# Nanobody mutations against a SiaC family protein

The target is a SiaC family regulatory phosphoprotein domain-containing protein from Bacteroidota.

Target sequence: MNPIKIEGTEDTPAVCLDKTIGVFEVSGRSLPEDAAGFYAPILKWLENYAADPNPKTEFTIKLEYFNTASSKLLLDLLTRLEKISNAKILWYSYEDDEDMQEAGQEFSELVEVPFELKNF

Starting nanobody, numbered sequentially rather than by an antibody scheme: QVQLQESGGGLVQPGGSLRLSCAASGFTFRKNPMYWVRQAPEKGLEWVSTIWPLLGFTYYKDSVKGRFTVSRDNAKNTLYLQMNSLKPEDAAQYYCAKGKSPHVKGKRPDVENVYRGQGTQVTVSS

This is the structural model for those sequences.
């Protein structure tokens, strides 16, 4: 399956989804004008990936900020990982960003996939 | 100690509306998911709605989706349930609830393992 490689902007995250090299990462800032449109190809990619996943999947979230519209799409994205055997979510936040740390904790309680809460 | 006090119940006609309130104390309200559960005569406790504290995700029993809206005011430690288009099947004692377990996964609680108040009665009659 073809990888997704999206360069980030000031308002949209960088995305790298590559089954062959085992990289699954969303990073930067998420404030897209059309959150559903931005995340749609990512959600579709993950649906196809889930049909024949790698033996291990480590999905890395390195978002410095995300808005309310993005939080709904992130929940959809992370929920898609529930169907993938041996998936894990690496959630990054800065040590002094209590809001991002608490967001990671809340997602970890909503999504039935193991989380590791990490610092940048 | 956890204290929950429901209010706002009453008698309405089918199609009517009620707004329930729940005053909470004895725990850190703003960090806890909150629930509405209900019990009709001769029936068990039934989960109705969930609201998460930080990101604000809400979940509803299928039979109330589109008619009921859960909300919270963390500054007032208060949970709300706006009930519109009420049906006779919605008649029940309604309870505000908090899970007894420190970790609650998913959309709804184990309804047998919650703190709840005395409840408030909702009656729907034609």

All structures and binding outcomes here come from computation, and none is measured.

## 1. Trp52Tyr

Binder Trp52, in CDR2, rests against target Glu106, Glu109 and Leu110. With tyrosine there, predicted affinity rises, and this candidate becomes the running best. Tyr52 keeps those contacts and adds a hydrogen bond to Glu109, so a ring with a hydroxyl may suit this partly acidic surface.

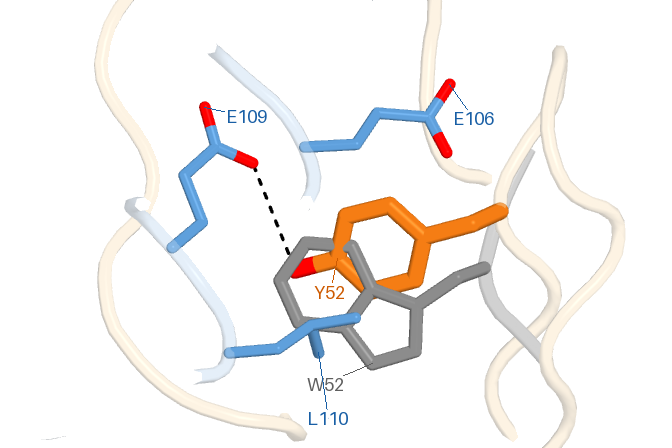
Trp52Tyr with target Glu106, Glu109 and Leu110, showing the old side chain in gray, the new in orange and target residues in blue. These views use one predicted model apiece and draw its polar contacts as dashes; the description keeps to bonds found in a majority of the models.

## 2. Lys105Trp

In CDR3, binder Lys105 hydrogen-bonds to the backbone of target Ser108 and lies against Glu109. Tryptophan is predicted to be very harmful. The model cannot place this candidate reliably, perhaps because a bulky ring cannot reproduce lysine's slender reach to the backbone.

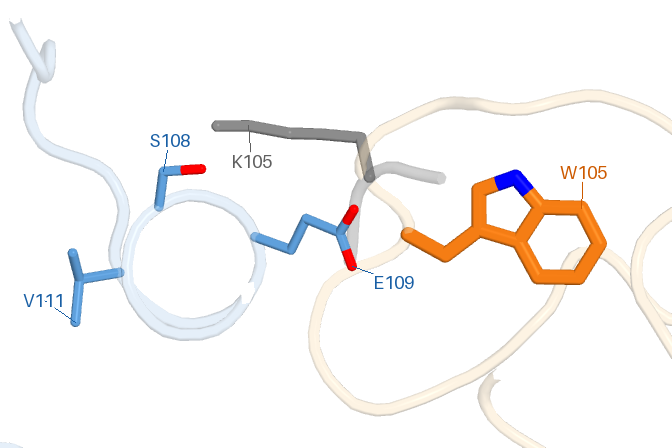
Lys105Trp with target Ser108, Glu109 and Val111.

## 3. Leu55Gln

Binder Leu55 nestles among target Phe66, Ala103, Glu106 and Phe107, its backbone hydrogen-bonded to Glu106. Computed binding goes down with glutamine. No dependable pose emerges, but a polar amide is probably a poor partner for the target's phenylalanines.

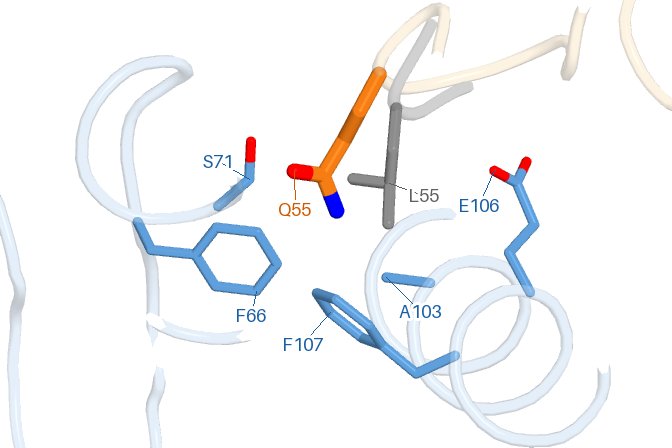
Leu55Gln laid onto the earlier pose, with target Phe66, Ser71, Ala103, Glu106 and Phe107.

## 4. Gly106His

Binder Gly106 shares a backbone-to-backbone hydrogen bond with target Glu109. Histidine leaves predicted affinity about level and is not kept. His106 only grazes Glu109, and binder Lys105 also loses its bond to target Ser108. The contacts do not explain why these losses cost so little.

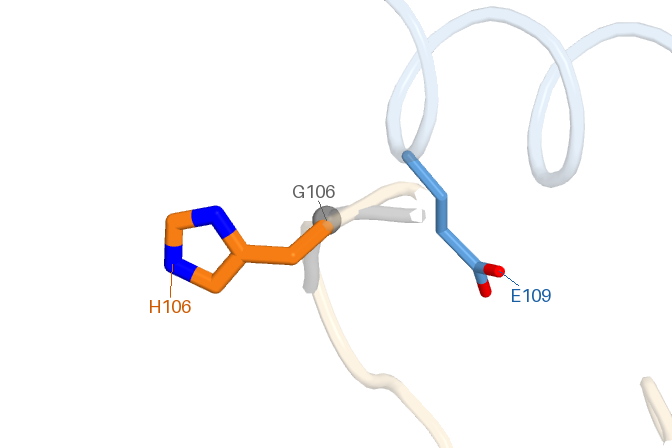
Gly106His beside target Glu109.

## 5. Phe57Leu

The ring of binder Phe57 contacts target Ser71, Lys72, Leu75, Phe107 and Leu110. Predicted affinity falls sharply with leucine, and the binder's placement becomes uncertain. Leucine is still hydrophobic, which suggests that this site also needs the ring's size and flat shape.

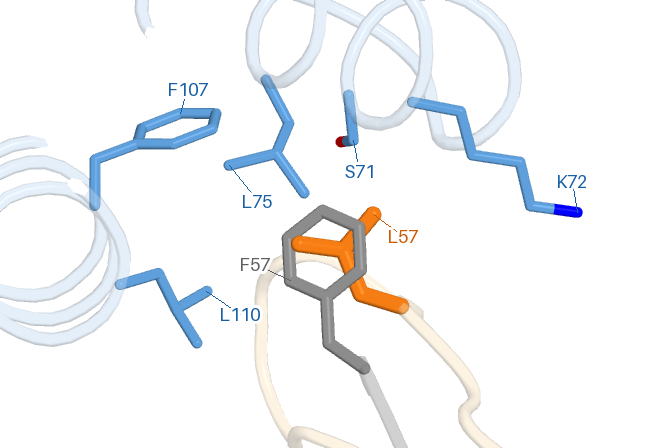
Phe57Leu among target Ser71, Lys72, Leu75, Phe107 and Leu110.

## 6. Tyr52Leu

Binder Tyr52 touches target Glu106, Glu109 and Leu110 and hydrogen-bonds to Glu109. The predicted effect of leucine is strongly negative. There is no reliable pose to inspect, but losing both the aromatic face and the hydroxyl is a plausible cause.

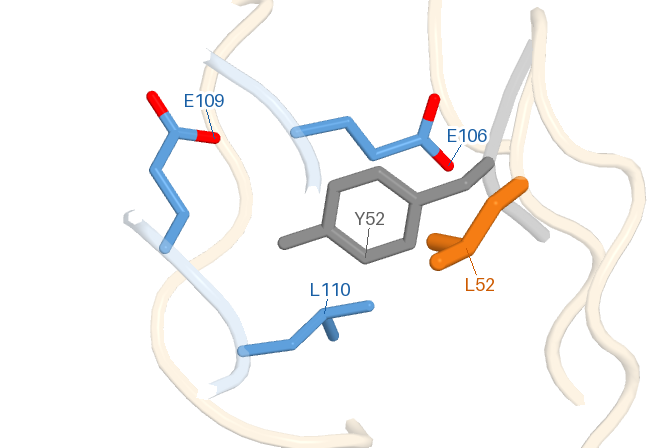
Tyr52Leu with target Glu106, Glu109 and Leu110.

## 7. Tyr52His and Pro53Met

This candidate changes binder Tyr52, which meets target Glu106, Glu109 and Leu110, together with binder Pro53, which leans on Glu106. Computed binding goes down steeply, leaving no trustworthy contacts. A smaller ring or a looser loop could be responsible, but the mutations cannot be judged separately here.

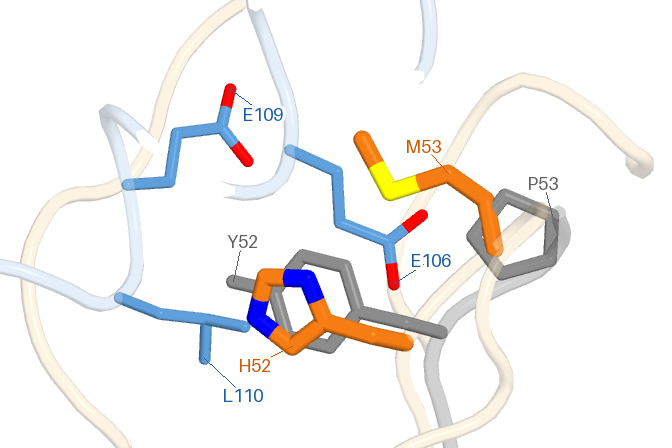
Tyr52His and Pro53Met with target Glu106, Glu109 and Leu110.

## 8. Val104Ile

Binder Val104 just brushes target Glu109. Isoleucine is predicted to be harmless but no real help, so valine stays. The contact remains marginal, and the extra carbon seems to find little to touch.

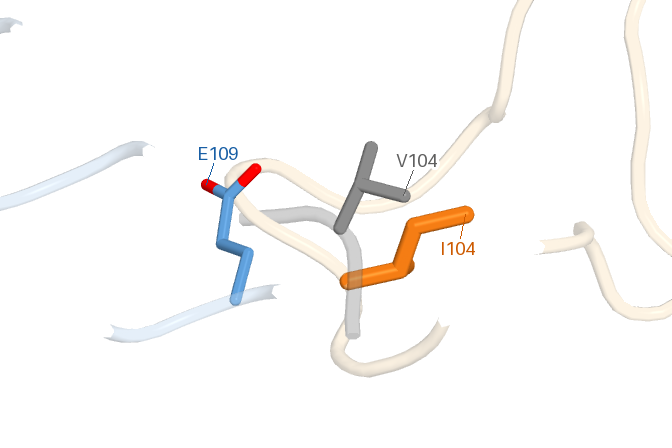
Val104Ile near target Glu109.

## 9. Tyr52Lys

Lysine replaces binder Tyr52, bringing a positive charge to the position that contacts target Glu106, Glu109 and Leu110. Predicted affinity falls, and the model settles on no convincing arrangement. A charge complementary to the glutamates apparently cannot make up for the ring's packing.

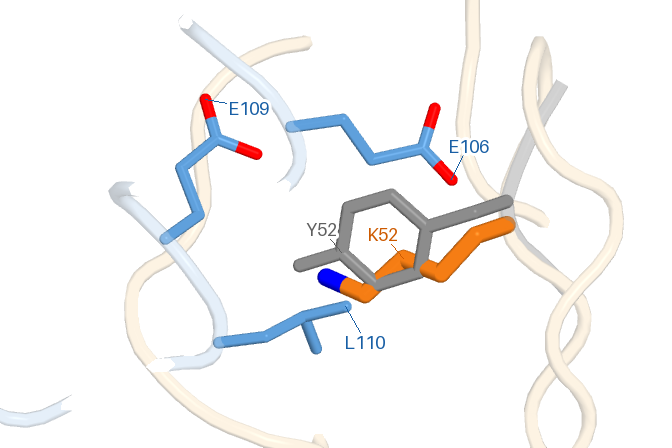
Tyr52Lys with target Glu106, Glu109 and Leu110.

## 10. Pro53Asn

Binder Pro53, which sits against target Glu106, now changes alone. Asparagine has a large negative predicted effect, with no clear bound position. Proline restricts the backbone and may hold CDR2 in shape, an idea also consistent with the candidate containing Pro53Met.

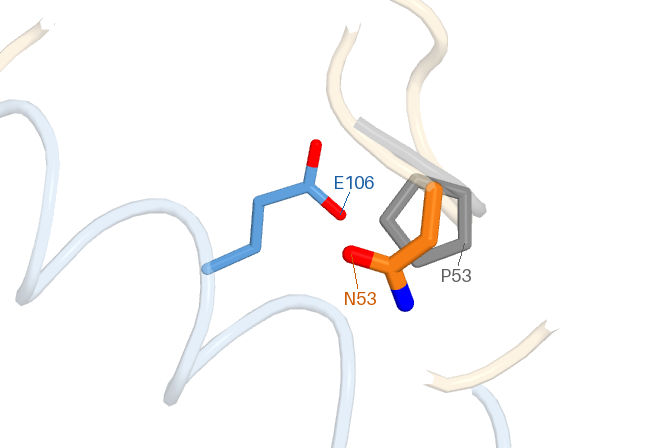
Pro53Asn beside target Glu106.

## 11. Leu54Lys

Binder Leu54 lies along target Asp99, Glu102 and Ala103, and its backbone hydrogen-bonds to Glu106. Lysine is predicted to be helpful and joins Tyr52 in the running best. Lys54 keeps the backbone bond, touches Glu106 instead of Ala103, and forms salt bridges with Asp99 and Glu102. The gain likely comes from pairing with acidic groups that leucine could only rest against.

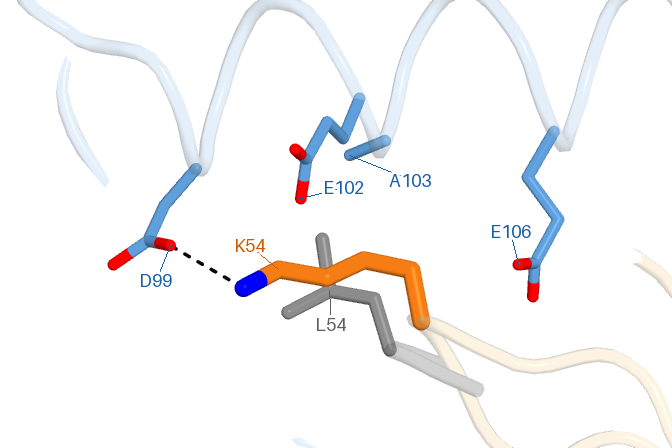
Leu54Lys with target Asp99, Glu102, Ala103 and Glu106.

## 12. Tyr52Asp

Binder Tyr52 still contacts target Glu106, Glu109 and Leu110, though the running best now lacks its hydrogen bond. With aspartate, computed binding goes far down and the pose is unresolved. A short acidic side chain probably sacrifices packing while repelling the glutamates.

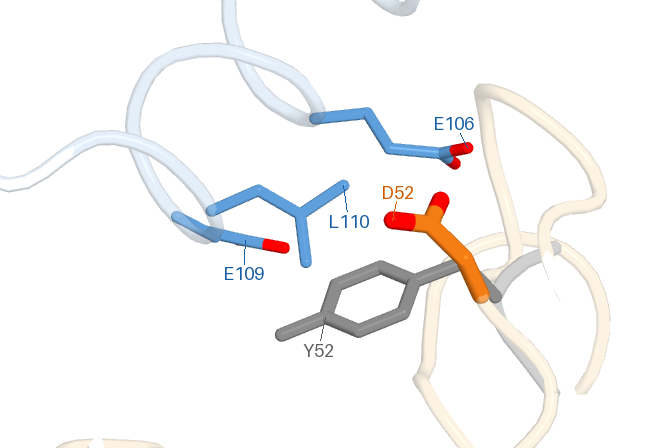
Tyr52Asp laid onto the earlier pose, with target Glu106, Glu109 and Leu110.

## 13. Val104Pro

In the running best, binder Val104 now rests against target Glu109. The predicted effect of proline is positive, and the mutation is carried forward. Pro104 touches the same residue, so the contacts offer no explanation, although proline may steady CDR3 in a suitable shape.

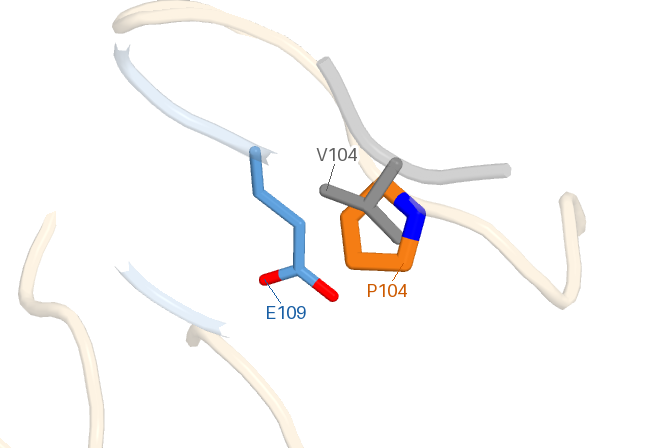
Val104Pro beside target Glu109.

## 14. Phe57Ser

Serine replaces binder Phe57 amid target Ser71, Lys72, Leu75, Phe107 and Leu110. The mutation is predicted to be severely harmful, and the complex cannot be modelled with confidence. Like leucine, serine presumably leaves unfilled some of the space that the ring occupies.

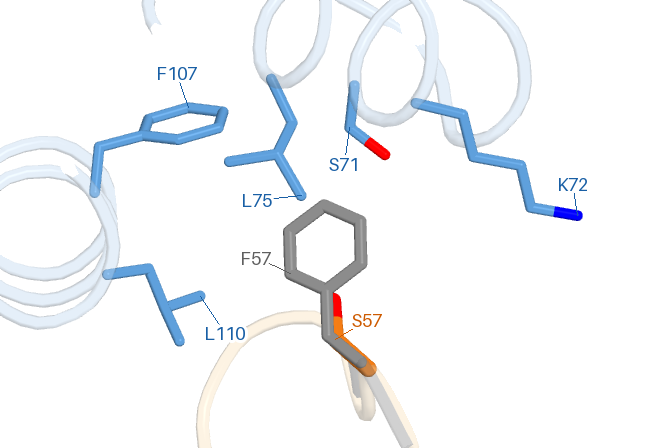
Phe57Ser laid onto the earlier pose, with target Ser71, Lys72, Leu75, Phe107 and Leu110.

## 15. Gly99Asn and Lys107Pro

Neither Gly99 nor Lys107, both in the binder's CDR3, makes lasting contact with the target. Computed binding goes up when they change together, and both mutations enter the running best. The new residues also lack steady contacts, but binder His103 gains a hydrogen bond to target Glu109, and binder Lys105 gains one to the backbone of target Val111. The pair may act by reshaping the loop, and neither can be credited alone.

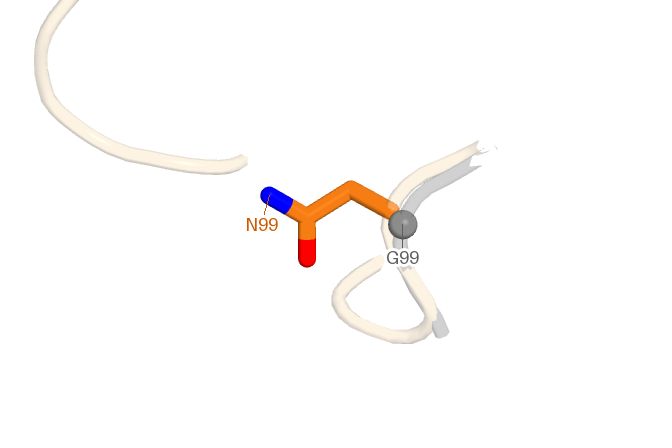
Gly99Asn, with no target residue close enough to be drawn.

## 16. Tyr52Asp

Aspartate is tried again in the updated binder, where Tyr52 touches only target Glu106 and Leu110. Predicted affinity falls a long way, and no credible pose is found. Even without its Glu109 contact, the ring seems much better suited to this acidic neighbourhood than another negative charge.

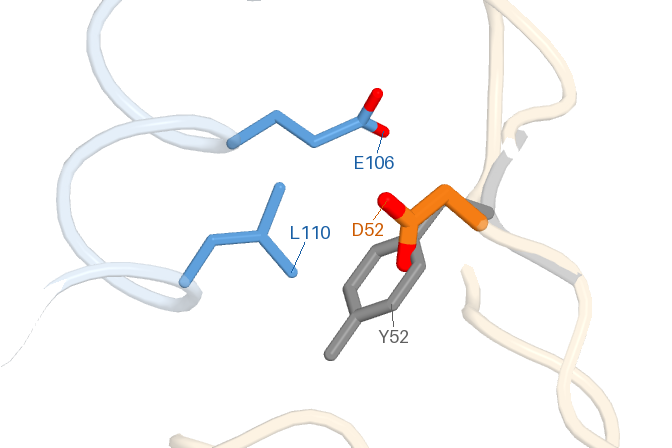
Tyr52Asp laid onto the earlier pose, with target Glu106 and Leu110.

## The final design

The best design overall is candidate 15, carrying Trp52Tyr, Leu54Lys, Gly99Asn, Val104Pro and Lys107Pro. Its predicted binding is far better than the starting nanobody's, and its interface is modelled with confidence.

Final sequence: QVQLQESGGGLVQPGGSLRLSCAASGFTFRKNPMYWVRQAPEKGLEWVSTIYPKLGFTYYKDSVKGRFTVSRDNAKNTLYLQMNSLKPEDAAQYYCAKNKSPHPKGPRPDVENVYRGQGTQVTVSS

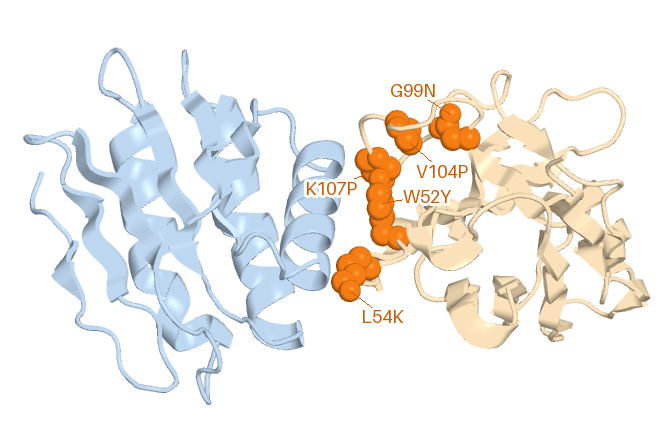
The final complex, with the target in pale blue, the binder in pale orange and side chains that differ from the start as orange spheres.

## What this target wants from a binder

The predictions favor a CDR2 that covers the hydrophobic part of this largely helical site and complements the acidic residues beside it. Binder position 57 prefers phenylalanine's ring against target Leu75, Phe107 and Leu110. Position 55 prefers a nonpolar side chain near target Phe66 and Phe107, and position 52 a large aromatic, with tyrosine the best tried. Lysine suits position 54, where it reaches target Asp99 and Glu102. Binder Tyr59 also touches target Leu110, but its importance is untested.

In CDR3, the predictions favor keeping Lys105 for its bonds to the target backbone, alongside binder His103 and Gly106, which bond to target Glu109. They also favor Pro104 and the Asn99 and Pro107 pair, possibly through loop shape.

The changes to avoid, by these predictions, are smaller side chains at binder positions 52 and 57, a charge of either sign at 52, a polar residue at 55, a bulky ring at 105 and the loss of Pro53.